User: A tyrosine sits on a strand of toxin YoeB, from a Candidatus Uhrbacteria bacterium, in the site facing a designed nanobody. How does the nanobody meet it?

Target sequence: MPPEILRITEKKHIIPYLEARQLMQQYEKVKAQLLSGDTFRTSFKELNPQNSGIWSFRINKQFRAHSIFNGNTLRVYKIDNHQ

Starting nanobody: QVQLVESGGGLVQAGGSLRLSCTASGRTDDIEQLAWFRQAPGKERDRVSAIAWDGGDTWYHDSVKGRFTISRDNAKNTVYLQMNSLKPEDTAVYYCAAYDTDGPGPYGITIYWGQGTQVTVSS

A model of the two together, with the target as the first chain:
């Protein structure tokens, strides 16, 4: 089971990337869902290999965020443009 | 690329203590986290504890909470795992790992591994 998400932070390039693609409203909605404990609707899942500590969640049908946990902080380090 | 060197493993009686060290060298610009994993014979490698590269935020597997403490010496690029109240079940090879978020991995992250240090806890 993942740690409780108490905070979400982003590497420096993440927010500018999302703004440039007009994704901020969708991203903020997904962050609010994650912070409320909704891991199902966000498709929040741990990536391979097993027990990696690397987690993914869906922004929309095209974009996913990749992240790692630092304690109870989920740190977003990449946005993946997934067709 | 980062290189990781572990030390501090050994043989200890149940109830005893050990402190593991892991020193990182080379390119560390995009290391976000250091972690300890362990692998017992016949088992998968399990994540034991982690600490943010900048210090502060830590994580522990439930099986070690209250017994193990991860810490970092920022000046030496060294992470420690203080292991107290050791049990025979803690016997494993312990690996240091570094999470590089600018690596060539399929998710834009690479985990670099040390060679491991053996910890053996006798009853």
């Amino acid at each position: 089971m993942p740690p409780e998400i108490l905070r979400i932070t982003e590497k420096k390039h993440i927010i500018p990337y999302l703004e440039a693609r007009q994704l901020m409203q969708q991203y903020e909605k997904v962050k609010a869902q994650l912070l409320s404990g909704d891991t199902f609707r966000t498709s929040f899942k741990e990536l391979n290999p097993q027990n990696s500590g690397i987690w993914s969640f869906r922004i929309n049908k095209q974009f996913r965020a990749h992240s790692i946990f630092n304690g109870n902080t989920l740190r977003v380090y990449k946005i993946d443009n997934h067709q | 690329q980062v290189q990781l060197v572990e030390s501090g493993g050994g043989l200890v009686q149940a109830g005893g203590s050990l402190r593991l060290s892991c020193t990182a060298s080379g390119r560390t610009d995009d290391i976000e986290q250091l972690a300890w994993f362990r692998q017992a014979p016949g088992k998968e490698r399990d994540r034991v504890s982690a600490i943010a590269w900048d210090g502060g935020d830590t994580w522990y597997h439930d099986s070690v909470k209250g017994r193990f403490t991860i810490s970092r010496d920022n000046a030496k690029n060294t992470v420690y795992l203080q292991m107290n109240s050791l049990k025979p079940e803690d016997t494993a090879v312990y690996y240091c790992a570094a999470y590089d978020t600018d690596g060539p991995g399929p998710y834009g992250i690479t985990i670099y591994w040390g060679q491991g240090t053996q910890v053996t806890v006798s009853s």

Reply: All structures and binding outcomes here are computed estimates, untested by experiment. Residues are numbered sequentially along each chain, not by an antibody scheme.

That tyrosine is the target's Tyr77, and the binder's CDR3 loop meets it with Thr101, Ile109 and the backbone of Tyr107. The same loop covers the target's Ile54. In CDR1, Asp30 and Glu32 form salt bridges with the target's Lys11 and Arg75 respectively, while CDR2 rests against the target's Asn70.

User: The first candidate is Tyr99Phe, in CDR3. The tyrosine lies against the target's Ser52 and Ile54 and hydrogen-bonds to the Ser52 backbone. What happens?

Reply: Predicted affinity is about unchanged, and the starting design stays. Phenylalanine loses the hydrogen bond but keeps the packing and adds the target's Ile68, which may compensate.

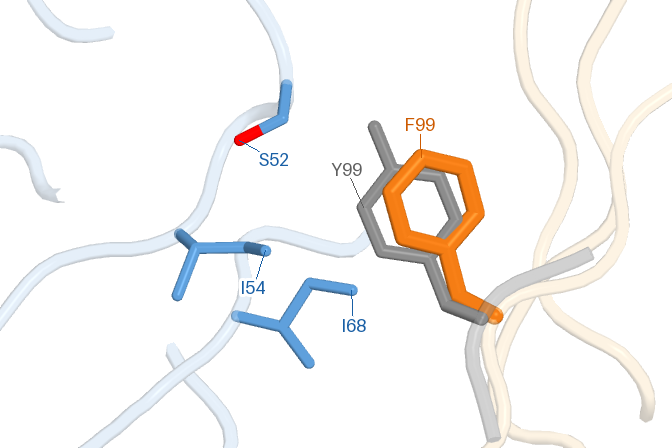
Tyr99Phe, with the old side chain in gray, the new one in orange, and target Ser52, Ile54 and Ile68 in blue. Here and below, any dashes link polar atoms that lie close in one sampled model; the description keeps to bonds found in a majority of the models.

User: What about Tyr99Asp/Ile109Val? Alongside Tyr99's contacts, this involves Ile109, which rests on the target's Ile54 and Tyr77.

Reply: It is a large predicted loss, with no reliable bound arrangement. A charge beside Ile54 and a shorter side chain at 109 could both weaken this hydrophobic patch, but their effects cannot be separated.

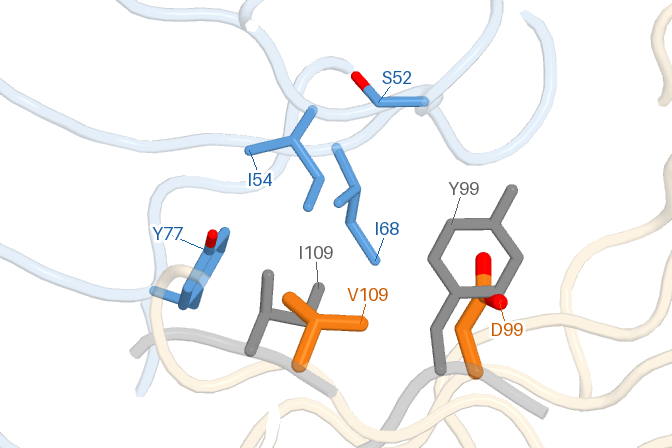
Tyr99Asp/Ile109Val with target Ser52, Ile54, Ile68 and Tyr77.

User: And Tyr99Phe/Gly108Leu? Gly108, also in CDR3, only grazes the target's Tyr77 and Lys78.

Reply: The pair comes out behind in the prediction. Leu108 reaches the target's Lys78, and Phe99 touches its Ile54 and Ile68 but leaves Ser52. Since Tyr99Phe alone is neutral, the leucine is the likely cost, perhaps because the loop needs glycine's flexibility.

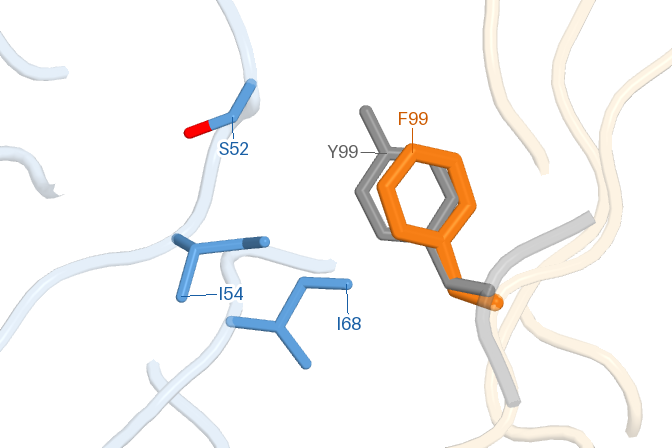
Tyr99Phe with target Ser52, Ile54 and Ile68.

User: In CDR2, Asp57 contacts the target's Asn70 and hydrogen-bonds to its Thr73. How does Asp57Gly fare?

Reply: It is predicted to bind better and becomes the best design so far. Glycine only brushes the target's Asn70 and Gly71, and the binder's Tyr99 loses its packing against target Ser52, so the contacts don't explain the gain. Possibly the aspartate pays more for shedding water than its hydrogen bond returns.

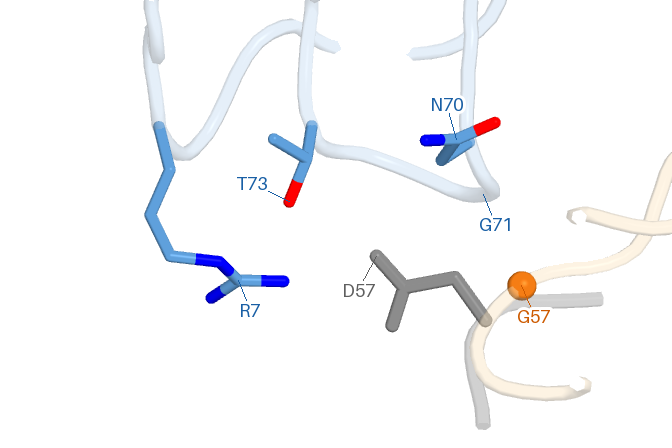
Asp57Gly with target Arg7, Asn70, Gly71 and Thr73.

User: Building on that, what if Gly57Leu replaces the lightly touching glycine?

Reply: Predicted affinity falls. Leucine settles against the target's Asn70, while the binder's Asp46 loses its hydrogen bond to target Asn51. A branched, greasy side chain may suit this polar spot poorly.

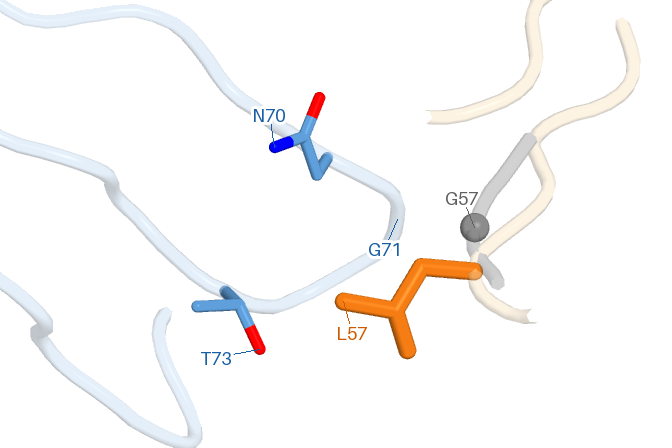
Gly57Leu with target Asn70, Gly71 and Thr73.

User: And Gly57Lys, at the same spot?

Reply: The prediction comes out level, so glycine stays. Lysine lies along the target's Asn70 and Gly71. The binder's framework gains contacts with target Pro49 and Gln50, but its Ala52 leaves Asn70, and these shifts may cancel. Size alone does not seem to be the obstacle here.

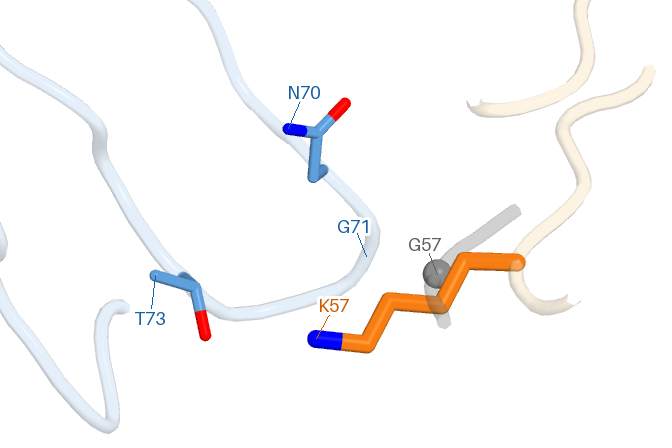
Gly57Lys with target Asn70, Gly71 and Thr73.

User: Back in CDR3, Ile109 spans the target's Ile54 and Tyr77. What does Ile109Ser do?

Reply: This candidate is predicted to bind far worse. Serine keeps Tyr77 but loses Ile54, and a new salt bridge from the binder's Asp102 to target Lys11 doesn't make up for it. A small polar group probably leaves the hydrophobic patch underfilled.

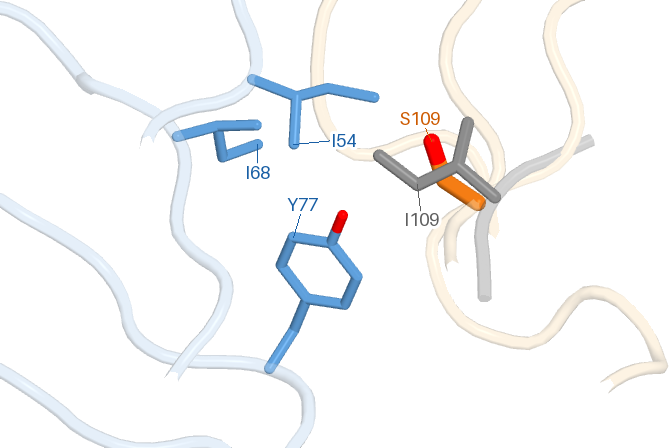
Ile109Ser with target Ile54, Ile68 and Tyr77.

User: Trp59, in CDR2, makes only glancing contact with the target's Pro3 and Asn51. What about Trp59Phe?

Reply: That brings a predicted loss. Phenylalanine retains just a faint touch on Asn51. Such slight contacts explain little, though the larger ring may help support the binder's own surface.

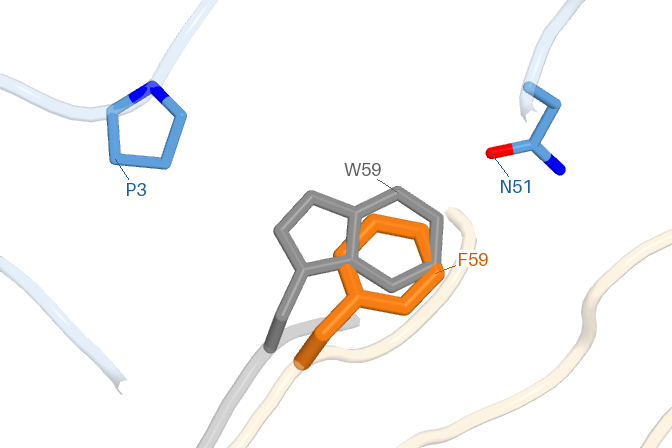
Trp59Phe with target Pro3 and Asn51.

User: Next is Tyr107Lys, in CDR3. The tyrosine lies against the target's Leu47 and His66, and its backbone hydrogen-bonds to His66 and Tyr77.

Reply: Predicted affinity rises, and Lys107 joins Gly57 in the best design so far. Lysine keeps the Leu47 contact and the backbone bond to Tyr77 but gives up His66. The binder's framework residues Phe37, Asp46 and Arg47 gain contacts with target Pro49, Gln50 and Ser52 respectively. A slimmer side chain may let the framework settle closer to that target loop.

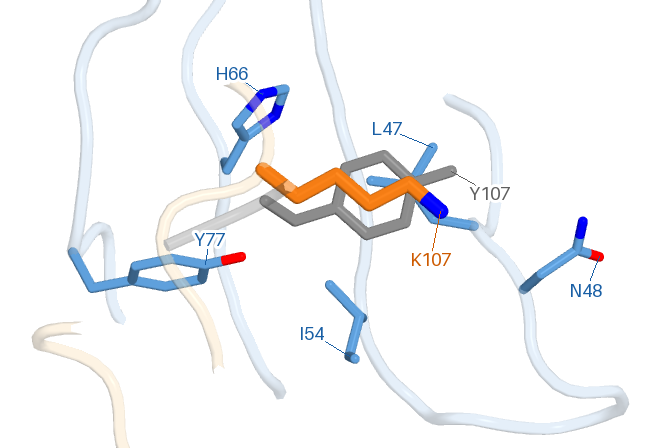
Tyr107Lys with target Leu47, Asn48, His66 and Tyr77.

User: Thr101, in CDR3, hydrogen-bonds to the target's Lys11 and leans on its Tyr77. What follows from Thr101Asp?

Reply: It comes out far behind in the prediction. Aspartate forms a salt bridge with Lys11 but leaves Tyr77. The binder also loses Asp30's bridge to Lys11, Glu32's packing against target Arg75 and Pro106's backbone bond to target His66. The new charge pair seems merely to replace an existing one while unsettling its neighbours.

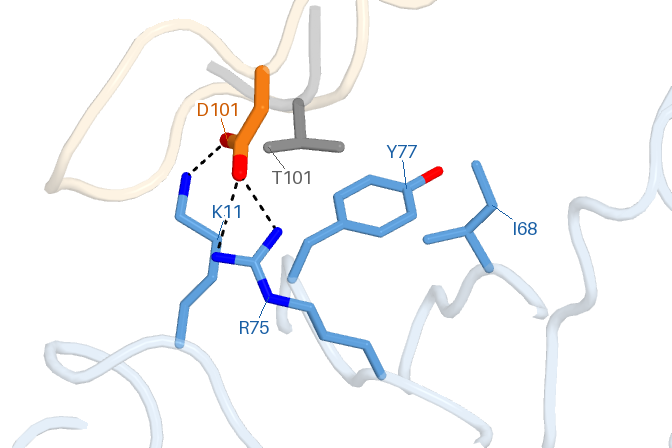
Thr101Asp with target Lys11, Ile68, Arg75 and Tyr77.

User: And Thr101Leu, for that same threonine?

Reply: It is predicted to bind worse. Leucine keeps the target's Tyr77 and adds Ile68, but target Lys11 loses both the hydrogen bond and its bridge to the binder's Asp30. Threonine probably fits because it offers both a hydroxyl and a small nonpolar surface.

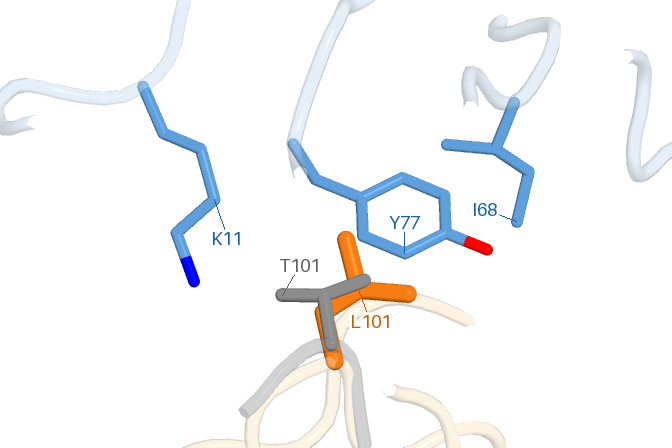
Thr101Leu with target Lys11, Ile68 and Tyr77.

User: What about Lys107Arg/Gly108Phe? Lys107 touches the target's Leu47 and bonds through its backbone to Tyr77, while Gly108 skims target Tyr77 and Lys78.

Reply: Predicted affinity falls sharply. Arg107 keeps the backbone bond but loses Leu47, and Phe108 presses against the target's His66, Lys78 and Asp80. The binder's Asp30 salt bridge and Pro106 backbone bond disappear. Bulk at 108 may displace the loop, as Gly108Leu also suggests, though this pair isolates neither edit.

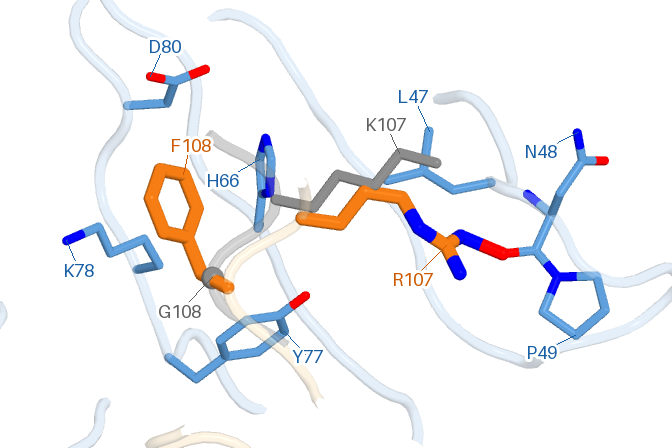
Lys107Arg/Gly108Phe with target Leu47, His66, Tyr77, Lys78 and Asp80.

User: The backbone of Gly105, in CDR3, hydrogen-bonds to the target's Lys78. How does Gly105Tyr do?

Reply: The result is a predicted loss. The bond is gone, and the ring scarcely reaches the target's Asp80. Sitting between two prolines, glycine probably permits a turn that other residues resist.

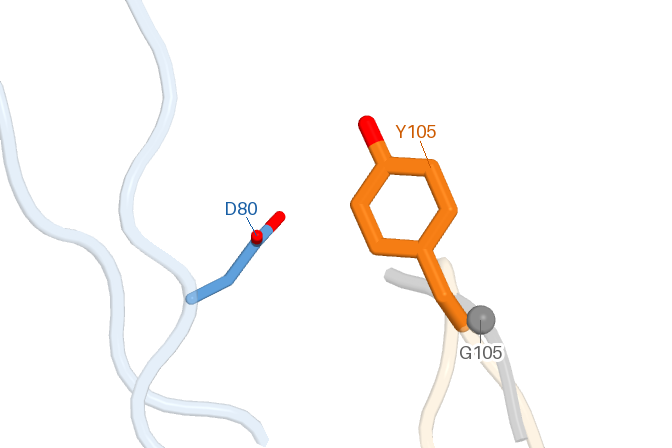
Gly105Tyr with target Asp80.

User: And Gly105Ile, in that same turn?

Reply: That is predicted to bind much worse, and no dependable pose emerges. Isoleucine branches right beside the backbone, so it may restrict the turn even more than tyrosine does.

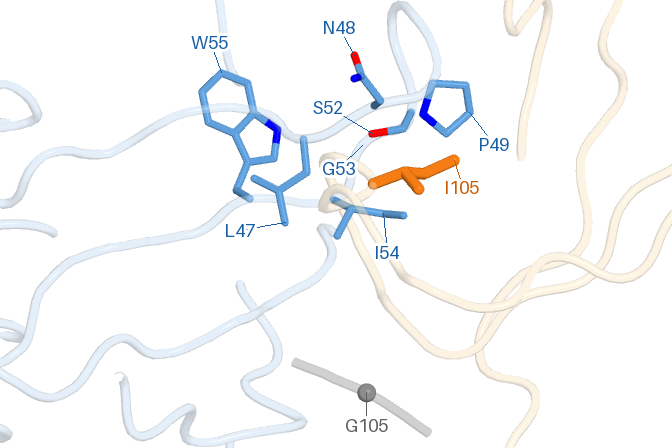
Gly105Ile laid onto the earlier design's pose, with target Leu47, Pro49, Ser52, Ile54 and Trp55.

User: What does Tyr99Lys do, where the tyrosine covers the target's Ser52 and Ile54?

Reply: It causes a large predicted loss, and the binder cannot be placed with confidence. With phenylalanine tolerated and both candidates carrying a charge here far behind, the position appears to favor an uncharged ring.

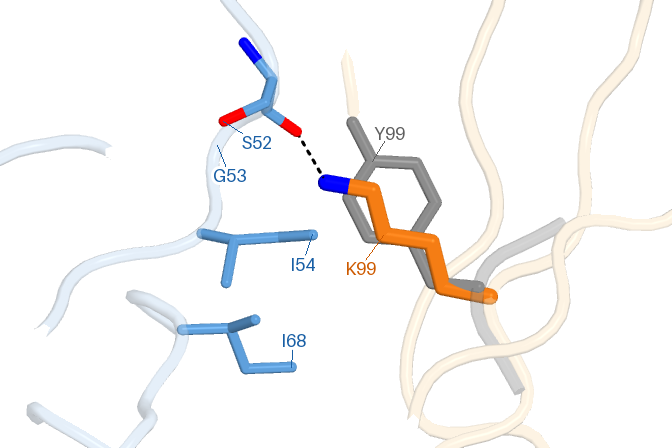
Tyr99Lys with target Ser52, Gly53, Ile54 and Ile68.

User: Ile111, near the end of CDR3, sits against the target's Pro49. What about Ile111Tyr?

Reply: Predicted affinity falls steeply. Tyrosine leaves Pro49 and only brushes the target's Ser52 and Ile54. The binder's Phe37, Asp46 and Arg47 each lose a contact with the same target loop, suggesting that the larger ring pushes it away from the framework.

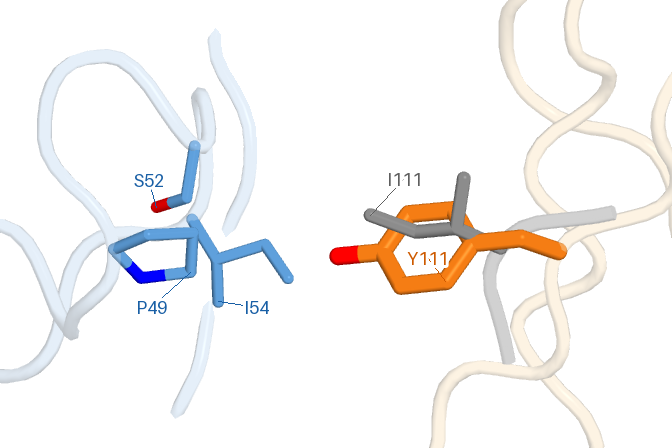
Ile111Tyr with target Pro49, Ser52 and Ile54.

User: And Ile109Ala, at the isoleucine resting on the target's Ile54 and Tyr77?

Reply: This candidate comes out far behind in the prediction. Like serine, alanine keeps Tyr77 and loses Ile54, and contacts with target Lys11, Pro49 and Ser52 go too. Because alanine is nonpolar, the shared problem is probably insufficient reach.

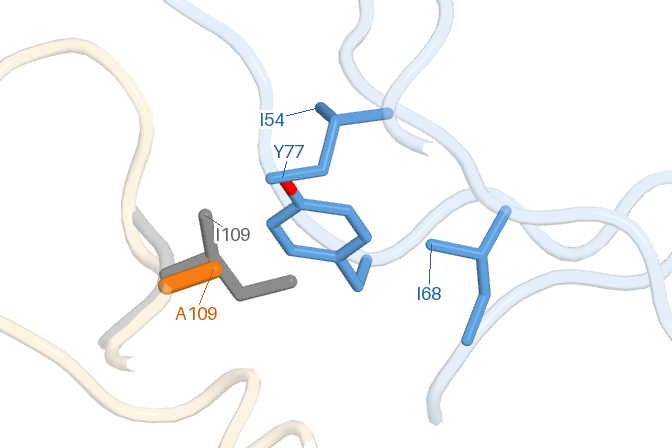
Ile109Ala with target Ile54, Ile68 and Tyr77.

User: How about Thr101Ile/Pro106Ile? Thr101 contacts the target's Lys11 and Tyr77, and the backbone of Pro106, also in CDR3, bonds to target His66.

Reply: Together they give a predicted loss. Ile101 touches both of threonine's partners without the hydrogen bond, and Ile106 trades His66 for the target's His13 and Tyr17. The binder's Gly105 backbone bond and Asp30 salt bridge also vanish. Added packing seems a poor exchange for those polar links, though either edit could be responsible.

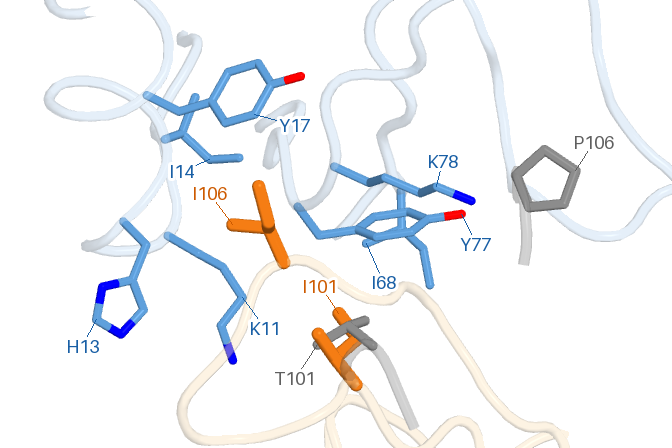
Thr101Ile/Pro106Ile with target Lys11, His13, Tyr17, Tyr77 and Lys78.

User: What about Asp30Gly/Lys107Arg? Asp30, in CDR1, forms a salt bridge with the target's Lys11, and Lys107 contacts target Leu47 and Tyr77.

Reply: This is a predicted gain, and it becomes the best design so far. Gly30 makes no lasting contact, but the binder's Asp102 now pairs with Lys11. Arg107 keeps both of lysine's contacts and adds a hydrogen bond to the target's Asn48 backbone. That bond and the change of partner for Lys11 may both help, but neither edit is tested alone.

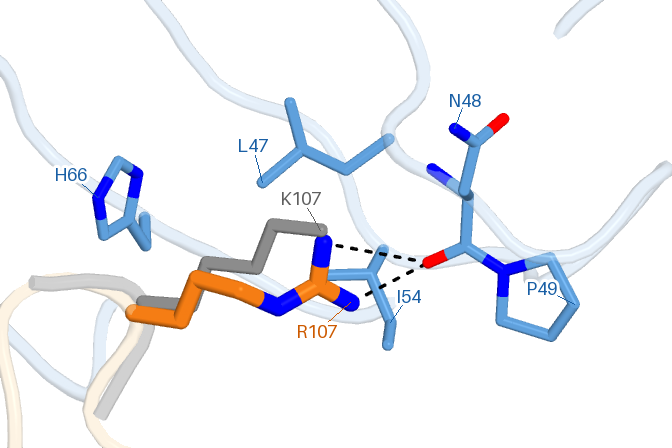
Lys107Arg with target Leu47, Asn48, Pro49, Ile54 and His66.

User: Which design is best overall?

Reply: The one carrying Asp30Gly/Asp57Gly/Tyr107Arg. It is predicted to bind far better than the starting design, and its interface is modelled with confidence.

Final sequence: QVQLVESGGGLVQAGGSLRLSCTASGRTDGIEQLAWFRQAPGKERDRVSAIAWDGGGTWYHDSVKGRFTISRDNAKNTVYLQMNSLKPEDTAVYYCAAYDTDGPGPRGITIYWGQGTQVTVSS

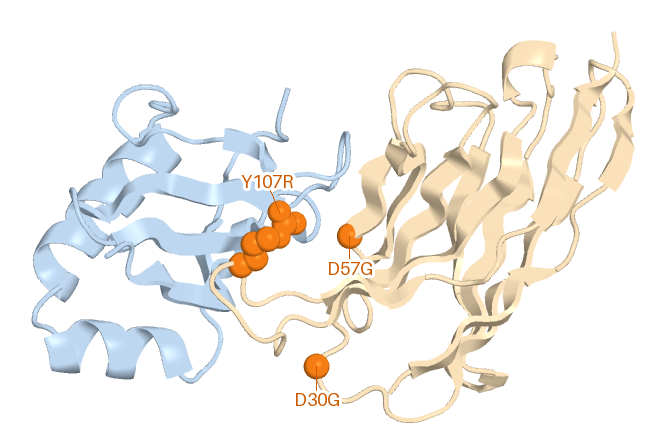
The whole final complex, with the target in pale blue, the binder in pale orange and the side chains that differ from the start as orange spheres.

User: What does this target want from a binder?

Reply: The predictions favor a hydrophobic centre supplied by CDR3: an aromatic ring at 99 over the target's Ile54, isoleucine at 109 spanning Ile54 and Tyr77, and isoleucine at 111 on target Pro49. At 101 they favor threonine, which serves both target Lys11 and Tyr77. At 107 they favor a long, positive side chain along target Leu47. Gly105 and Pro106 present backbone hydrogen bonds to the target's Lys78 and His66.

Around that centre, the favored design pairs Glu32 and Asp102 with the target's Arg75 and Lys11. It keeps tryptophan at 59 and glycine at 57, where lysine is also tolerated. Its framework residues Phe37, Asp46 and Arg47 hold the target loop from Pro49 to Ser52.

The predictions argue against charge at 99, small residues at 109, aspartate or leucine at 57 and 101, and added bulk at 105, 108 or 111. A new contact here tends to be a poor bargain when it costs the backbone bonds and packing already in place.